# Mutating an antibody Fv against SoxA

The target is SoxA, a subunit of the L-cysteine S-thiosulfotransferase of Chlorobaculum tepidum. The site spans helices, loops and a short stretch of strand, mixing charged side chains with nonpolar patches. Every structure and binding effect described here is computed, and none is an experimental measurement.

Target sequence: EVNYQALVDADVKAFQGFFRKEFPDVKLEDFGNGVYALDEDARKQWKEMEEFPPYELDVEAGKALFNKPFANGKSLASCFPNGGAVRGMYPYFDEKRKEVVTLEMAINECRVANGEKPYAWEKGDIARVSAYIASISRGQKVDVKVKSKAAYDAYMKGKKFFYAKRGQLNMSCSGCHMEYAGRHLRAEIISPALGHTTHFPVFRSKWGEIGTLHRRYAGCSNNIGAKPFAPQSEEYRDLEFFQTVMSNGLKYNGPASRK

Starting Fv: VH: QLQLQESGPGLVKPSETLSLTCTVSGGSISDEWYYWGWIRQPPGKGLEWIGRIHYEGYTRYNPSLKSRVTISVDTSKNQFSLKLSSVTAADTAVYYCARTPYTQTGFFDYWGQGTLVTVSS VL: SYVLTQPPSVSVAPGQTARITCGGNDIGLRSVHWYQQPPGQAPVVVVYHNDERPSGIPERFSGSNSGNTATLTISRVEAGDEAVYYCQVWDSSSKHYVFGGGTKLTVL

Predicted complex (target, then binder):
Amino acid sequence: EVNYQALVDADVKAFQGFFRKEFPDVKLEDFGNGVYALDEDARKQWKEMEEFPPYELDVEAGKALFNKPFANGKSLASCFPNGGAVRGMYPYFDEKRKEVVTLEMAINECRVANGEKPYAWEKGDIARVSAYIASISRGQKVDVKVKSKAAYDAYMKGKKFFYAKRGQLNMSCSGCHMEYAGRHLRAEIISPALGHTTHFPVFRSKWGEIGTLHRRYAGCSNNIGAKPFAPQSEEYRDLEFFQTVMSNGLKYNGPASRK
Amino acid sequence: QLQLQESGPGLVKPSETLSLTCTVSGGSISDEWYYWGWIRQPPGKGLEWIGRIHYEGYTRYNPSLKSRVTISVDTSKNQFSLKLSSVTAADTAVYYCARTPYTQTGFFDYWGQGTLVTVSS
Amino acid sequence: SYVLTQPPSVSVAPGQTARITCGGNDIGLRSVHWYQQPPGQAPVVVVYHNDERPSGIPERFSGSNSGNTATLTISRVEAGDEAVYYCQVWDSSSKHYVFGGGTKLTVL
């Protein structure tokens, strides 16, 4: 019988080894901090910003939304164990449904199951609830399991997506975030792919608001002249699954601020 | 309660465009959690998925029909529609509209009653 | 594209158990749904995600899925169960929903 977890663990070791070789002075756990792990001036500015982070009010609003009663008297708190400290449970492969389930999907599934209107997928209240859940889950270990052939197939679709070249610029996630990681693009440093998913949702200064990982995926697609997939599509959920597996062993550290 | 109702001409001439509308009542088509789709069934034969749409405009179509199919949504009327171009006798079928959850592995939880469309000269 | 194979018909005596199969390469890796279509009516889902039942469907309807075969099981079959039954999956390689050819259940 095939040990799919062992195959995936070998991929994780190779993926993380690439970044350790390219950035030998960066501690593995610090890759969750993106460019702040690579640039000392950016790190200093970031540490000052974290005294009063731009997402602070979004976390407070997310807490209120998490506890707000539905018409039936239940709340989002009714659907999530551990008081909502559940970021470390997501994403996962649901063996009954045969698909990857993200935190955002679980939030809207809870709402729909209780007769409430789902949130819009990319920004707004879903990102605020996600920020609250992330904030109370900081330090939880990334430990995404790939135990079945069906889960492995989803993982492999995410892997294929990550390395596939697309769009008018014929570029891939790996081209920018592995091959060009640490290089300058205009005034910005290209972040390493390792640790990308650990710190979402993010407040981006370019957005002026908090937003989800899949909003960022759509933005990256547009930047290379590729048509974005739908938020929470199979493509983006499998990509999130692959990317998060590649960060196994790191710790969740969201929400975060980025440019 | 949620109800889906197909409407449109029951007879379409070969080479013309088949056009159907599904009216949704007892619920809103503008829902992040659901896709709205079309499925057809030739007389005495099985079910064939045609395509689906999310109210924001994201579509997917059956590859075998993709070149001839357009699905669109009109949120102001709480309706979505099907256009199938260049029809032949093989397109004679009962056409159903249906709802499915936003997941890829979803099932069709509500169906319209279906409407027969005959392609004949 | 992915193919689902169902027997064209199954006959069973009232009170007995009907088993309707849905064959597909590695179907056990997929989430299978089952629909009942009475004559002249729209399909109604009776089992989803392999073994879940919607509210209002009797517990004598059940499903299983492993290897290359998914099975809809109807215990204590009644005359009202006469219908055509379809299995359905999502095919992620070709990005569309696939239905089986249908099985007509006859209660004798």

Residues are numbered sequentially along each chain. In the starting model, the heavy chain covers the target's Met105 to Trp121 region and the loop around Pro231. The light chain faces target Lys96 to Lys98 and reaches Lys149 and Lys157. Both chains approach the target's acidic pair, Glu234 and Glu235. This Fv is the first running best.

## Heavy-chain Arg60His and Gln104Phe

Together, heavy-chain Arg60His and Gln104Phe are predicted to be severely damaging. Arg60 in CDR-H2 forms a salt bridge with target Glu235, whereas the shorter, mostly neutral histidine finds no lasting partner. In CDR-H3, Gln104 rests against target Glu234, but phenylalanine lies against Arg97, Met105 and Glu109 instead. Either the lost charge pair or the rearranged packing could be responsible.

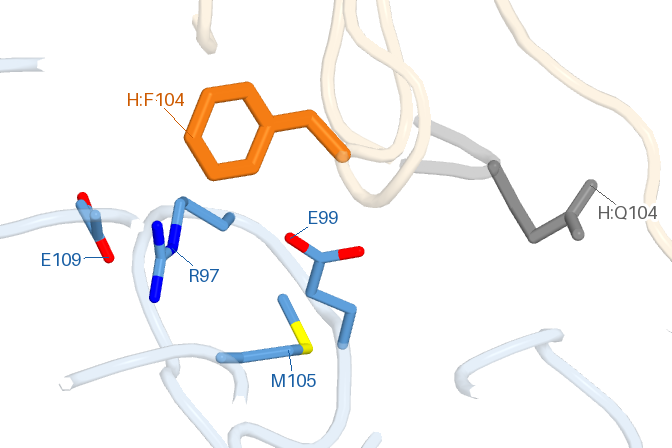
Heavy-chain Gln104Phe near target Arg97, Glu99, Met105 and Glu109, with the old binder overlaid on the new pose (old side chain gray, new orange, target blue). Each close-up shows one of several predicted models, with close polar atoms joined by dashes; the description keeps to bonds found in a majority of the models.

## Light-chain Lys95Asn

Light-chain Lys95Asn is computed to be strongly unfavorable. This CDR-L3 lysine pairs with both target Glu234 and Glu235, and the mutant cannot be placed reliably on the target. Asparagine probably lacks the charge and reach that these carboxylates call for.

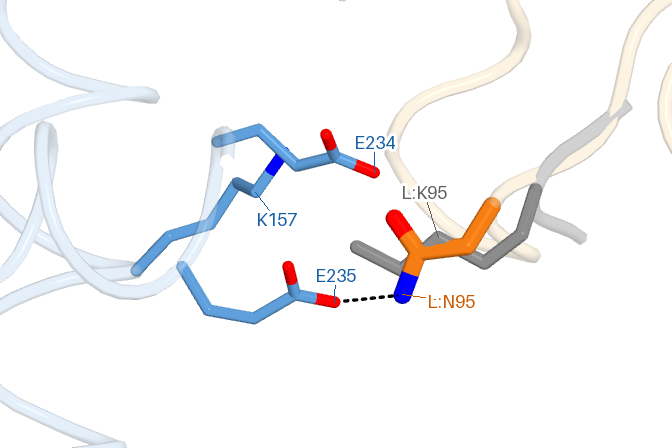
Light-chain Lys95Asn with target Lys157, Glu234 and Glu235.

## Light-chain Ser92Asn

Also in CDR-L3, light-chain Ser92Asn is predicted to be highly damaging. Serine hydrogen-bonds to target Lys157. The bulkier amide may not fit where the hydroxyl does, but the mutant's modelled complex is too uncertain to show this.

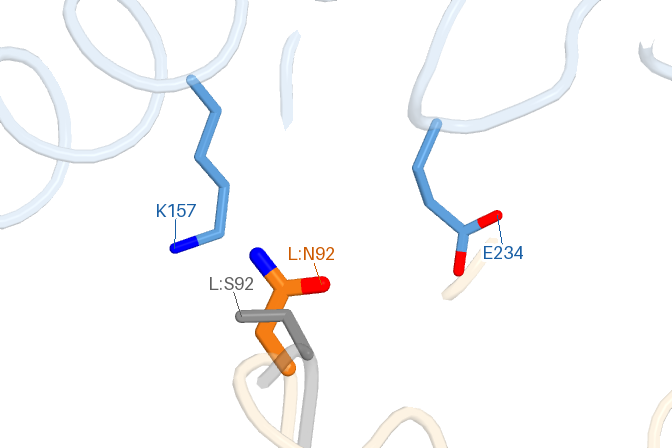
Light-chain Ser92Asn beside target Lys157 and Glu234.

## Heavy-chain Gln104Tyr and light-chain Asp51Ile

The mutant combining heavy-chain Gln104Tyr with light-chain Asp51Ile is predicted to be tolerated, with no clear gain. Tyrosine keeps glutamine's contact with target Glu234, adds Ser233, and hydrogen-bonds through its backbone to Glu99. In CDR-L2, isoleucine replaces a salt bridge to target Lys96 with simple packing. A gain and a loss may cancel, or both may be minor. The starting Fv remains the running best.

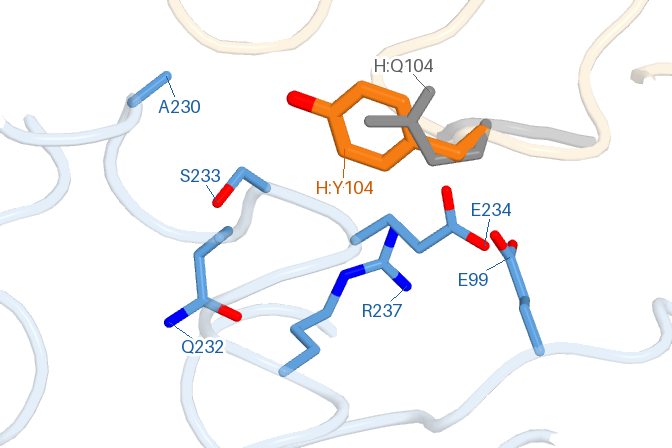
Heavy-chain Gln104Tyr among target residues including Glu99, Ser233, Glu234 and Arg237.

## Light-chain Gly28Gln

Light-chain Gly28Gln is computed to be about neutral and is not kept. Glycine and glutamine alike only graze target Lys98 from this CDR-L1 position. Some contacts shift elsewhere, but the added side chain seems to have little to engage.

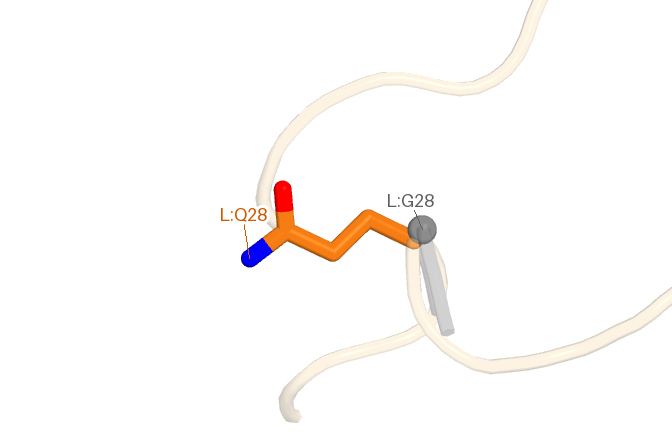
Light-chain Gly28Gln, with no target residue near enough to be drawn.

## Heavy-chain Gln104His and light-chain Leu29Gln

Pairing heavy-chain Gln104His with light-chain Leu29Gln is predicted to be advantageous, and this mutant becomes the running best. Histidine preserves the packing against target Glu234 and adds a hydrogen bond to Arg237, which an unprotonated ring nitrogen can accept.

In CDR-L1, leucine lies against target Lys149 and Ala150. Glutamine still touches Lys149 and also hydrogen-bonds to the Ala150 backbone, something a hydrocarbon side chain cannot do. Nearby, light-chain Asp26 gains a salt bridge to target Lys149. Both mutations add polar contacts, so neither can be credited alone.

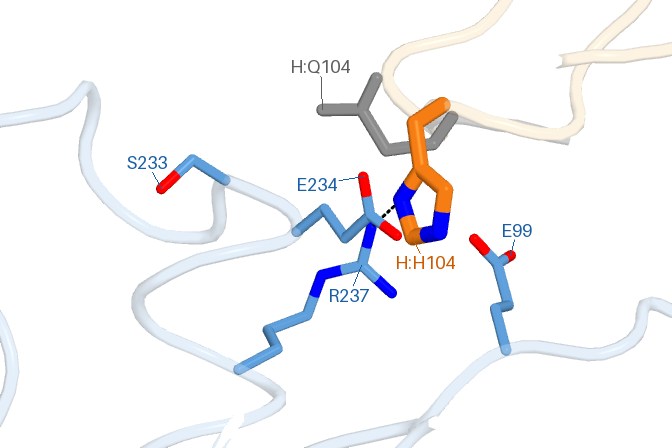
Heavy-chain Gln104His with target Glu99, Ser233, Glu234 and Arg237.

## Heavy-chain His54Tyr and light-chain Glu52Asp

Heavy-chain His54Tyr with light-chain Glu52Asp is computed to be favorable, and both are carried forward. In CDR-H2, histidine has no consistent target contact, and tyrosine only brushes target Trp121. In CDR-L2, aspartate retains glutamate's salt bridge to target Lys96 without its packing. Light-chain His49 now packs against that lysine, and heavy-chain Glu32 gains a salt bridge to target Lys117. The benefit may be indirect, since the mutated residues' own contacts explain little.

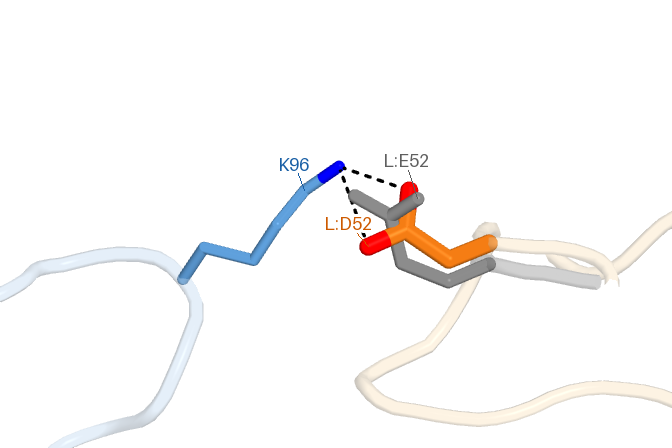
Light-chain Glu52Asp beside target Lys96.

## Light-chain His49Val

Against this new running best, light-chain His49Val is predicted to be damaging. Both side chains touch target Lys96 and Arg97 from CDR-L2, so the visible differences lie elsewhere. Light-chain Ser31 loses a hydrogen bond to the target Lys96 backbone, light-chain Ser92 switches from target Lys157 to Glu234, and heavy-chain Glu32 loses its salt bridge. The small, branched valine may seat the loop less well than a flat, polar ring.

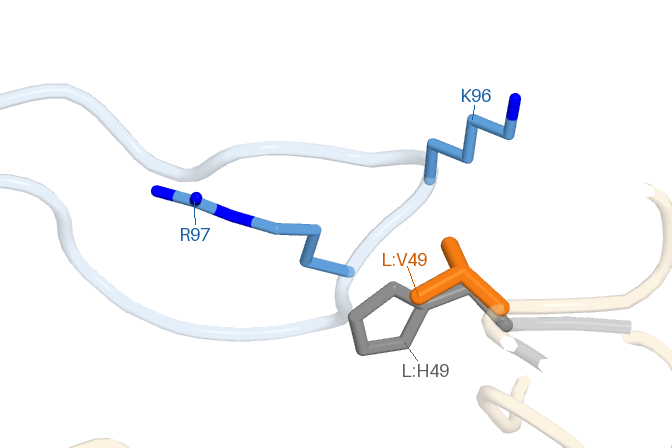
Light-chain His49Val with target Lys96 and Arg97.

## Light-chain Asn50Trp

At the next CDR-L2 position, light-chain Asn50Trp is computed to be very unfavorable. Asparagine scarcely reaches target Lys96, and with tryptophan no dependable binding arrangement emerges. The indole is plausibly too large: a residue that makes little contact does not necessarily have room around it.

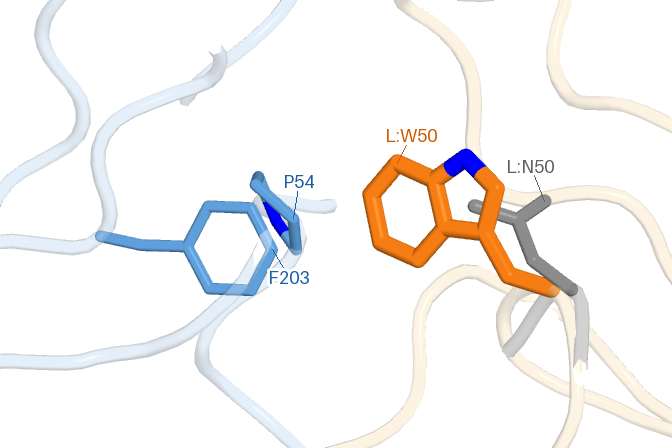
Light-chain Asn50Trp with target Pro54 and Phe203, the old binder overlaid on the new pose.

## Light-chain Asn50Leu

Light-chain Asn50Leu is predicted to be tolerated, roughly matching the running best without replacing it. Leucine turns the marginal contact with target Lys96 into fuller packing. However, light-chain His49 loses its own contact with that lysine, and the heavy chain gives up contacts with target Lys117 and Pro231. These exchanges may offset one another.

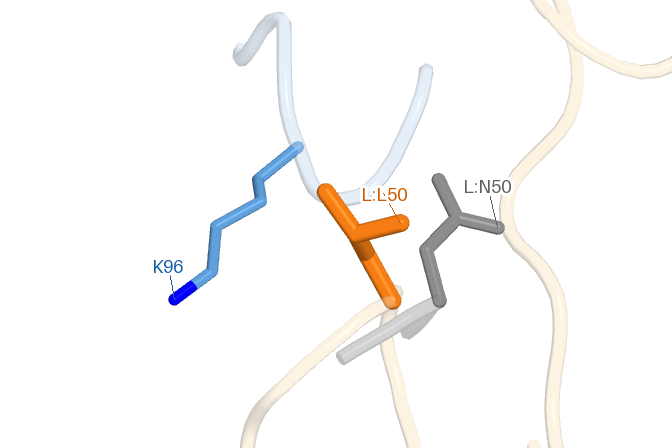
Light-chain Asn50Leu next to target Lys96.

## Light-chain Asn50Gln

Light-chain Asn50Gln is computed to be slightly favorable and joins the running best. One methylene longer than asparagine, glutamine reaches the backbone of target Lys96 and hydrogen-bonds to it. Light-chain Ser31 loses its bond to the same backbone, which may explain why the gain is small. Meanwhile, light-chain Ser92 moves its hydrogen bond to target Glu234 while resting against Lys157.

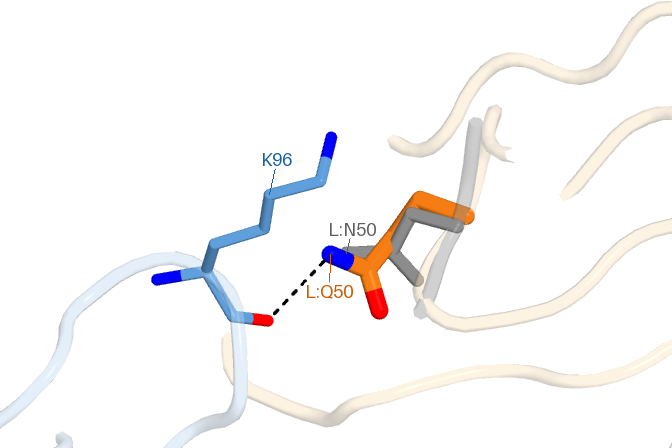
Light-chain Asn50Gln next to target Lys96.

## Heavy-chain Trp33Leu

In CDR-H1, heavy-chain Trp33Leu is predicted to be severely damaging. Tryptophan spreads across target Met105, Asn108, Glu109 and Val112 on one helix, and also meets Trp121. Leucine keeps most of these neighbors, losing Met105 and adding Pro118, while heavy-chain Glu32 loses its salt bridge. Similar neighbors need not mean similar packing, and leucine probably covers this patch much less fully than the broad indole.

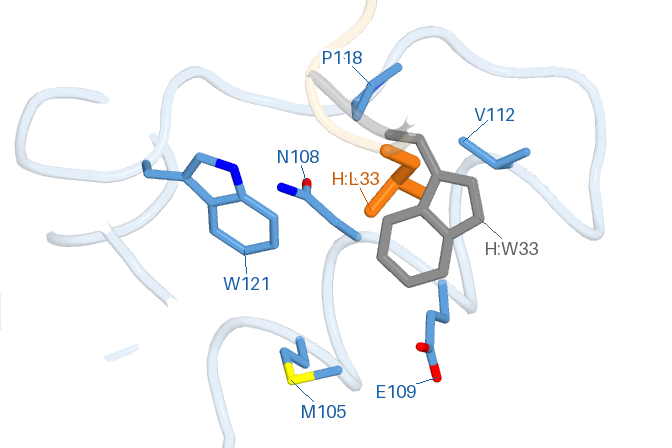
Heavy-chain Trp33Leu with target Met105, Asn108, Glu109, Val112, Pro118 and Trp121.

## Heavy-chain His104Tyr and light-chain Arg30Glu

The combination of heavy-chain His104Tyr and light-chain Arg30Glu is computed to be strongly unfavorable. Tyrosine lies against target Glu99, Glu234 and Arg237, trading histidine's hydrogen bond to Arg237 for one to the Val100 backbone. In CDR-L1, both arginine and glutamate only skim target Lys98.

These contacts do not readily explain so large an effect. Tyrosine was tolerated here in an earlier pair, which casts some suspicion on the charge reversal. That mutant had a different background and replaced glutamine, however, so the cause remains open.

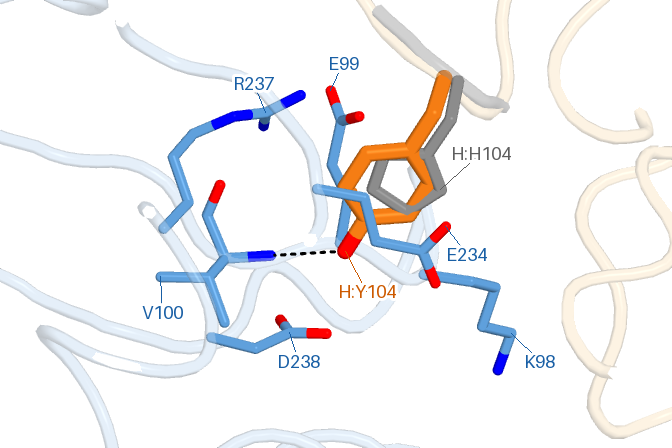
Heavy-chain His104Tyr among target residues including Glu99, Val100, Glu234 and Arg237.

## Light-chain Asp52Tyr and Lys95His

Light-chain Asp52Tyr and Lys95His are together predicted to be damaging. Tyrosine packs against target Lys96 where aspartate forms a salt bridge. Histidine offers a hydrogen bond to target Glu234 in place of lysine's salt bridges to Glu234 and Glu235. Lost charge pairing is a likely cause, though the share of each mutation is unknown.

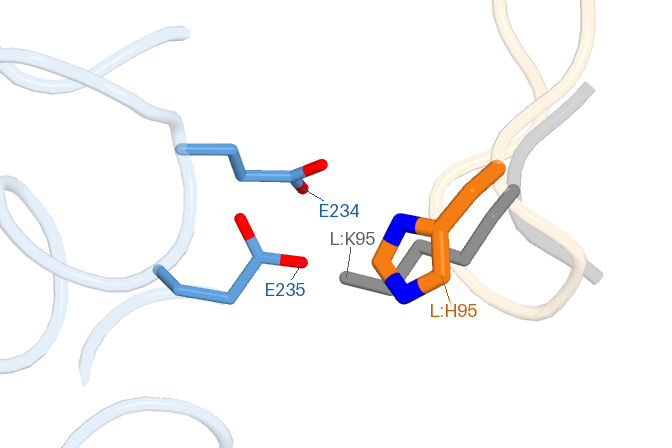
Light-chain Lys95His facing target Glu234 and Glu235.

## The resulting Fv

The overall best design carries heavy-chain His54Tyr and Gln104His with light-chain Leu29Gln, Asn50Gln and Glu52Asp. It is computed to be far more favorable than the start, and its interface is modelled with confidence.

Final Fv: VH: QLQLQESGPGLVKPSETLSLTCTVSGGSISDEWYYWGWIRQPPGKGLEWIGRIYYEGYTRYNPSLKSRVTISVDTSKNQFSLKLSSVTAADTAVYYCARTPYTHTGFFDYWGQGTLVTVSS VL: SYVLTQPPSVSVAPGQTARITCGGNDIGQRSVHWYQQPPGQAPVVVVYHQDDRPSGIPERFSGSNSGNTATLTISRVEAGDEAVYYCQVWDSSSKHYVFGGGTKLTVL

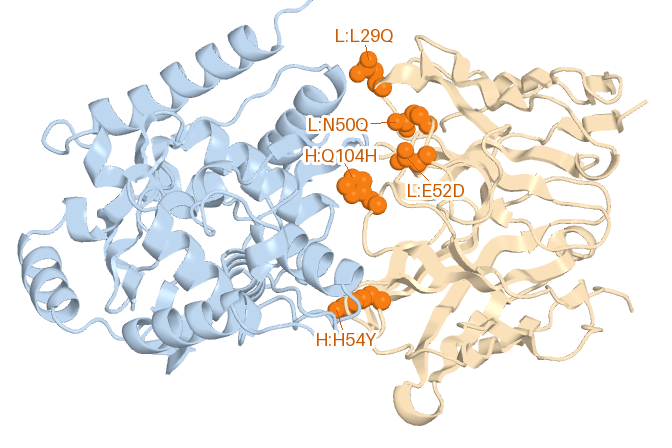
The whole final complex, with the target pale blue, the binder pale orange and side chains that differ from the start as orange spheres.

## What SoxA wants from a binder

The predictions favor matching the site's charges patch by patch. Light-chain Lys95 and heavy-chain Arg60 bring long, positive side chains to target Glu234 and Glu235, although only the lysine is tested alone. Light-chain Asp51 and Asp52 bring negative charge to target Lys96, with Asp51 appearing replaceable in one paired mutant. Beside them, the models prefer histidine at light-chain position 49 and, narrowly, a glutamine that reaches the target backbone at position 50.

They also favor a broad aromatic side chain at heavy-chain position 33, against the target's Met105 to Val112 helix, and a small hydroxyl at light-chain position 92. Heavy-chain His104 and light-chain Gln29, which each combine packing with a hydrogen bond, are favored as a pair.

The changes to avoid, on these predictions, are removing positive charge opposite the acidic pair, shrinking heavy-chain Trp33, enlarging light-chain Ser92 and placing a bulky ring at light-chain position 50.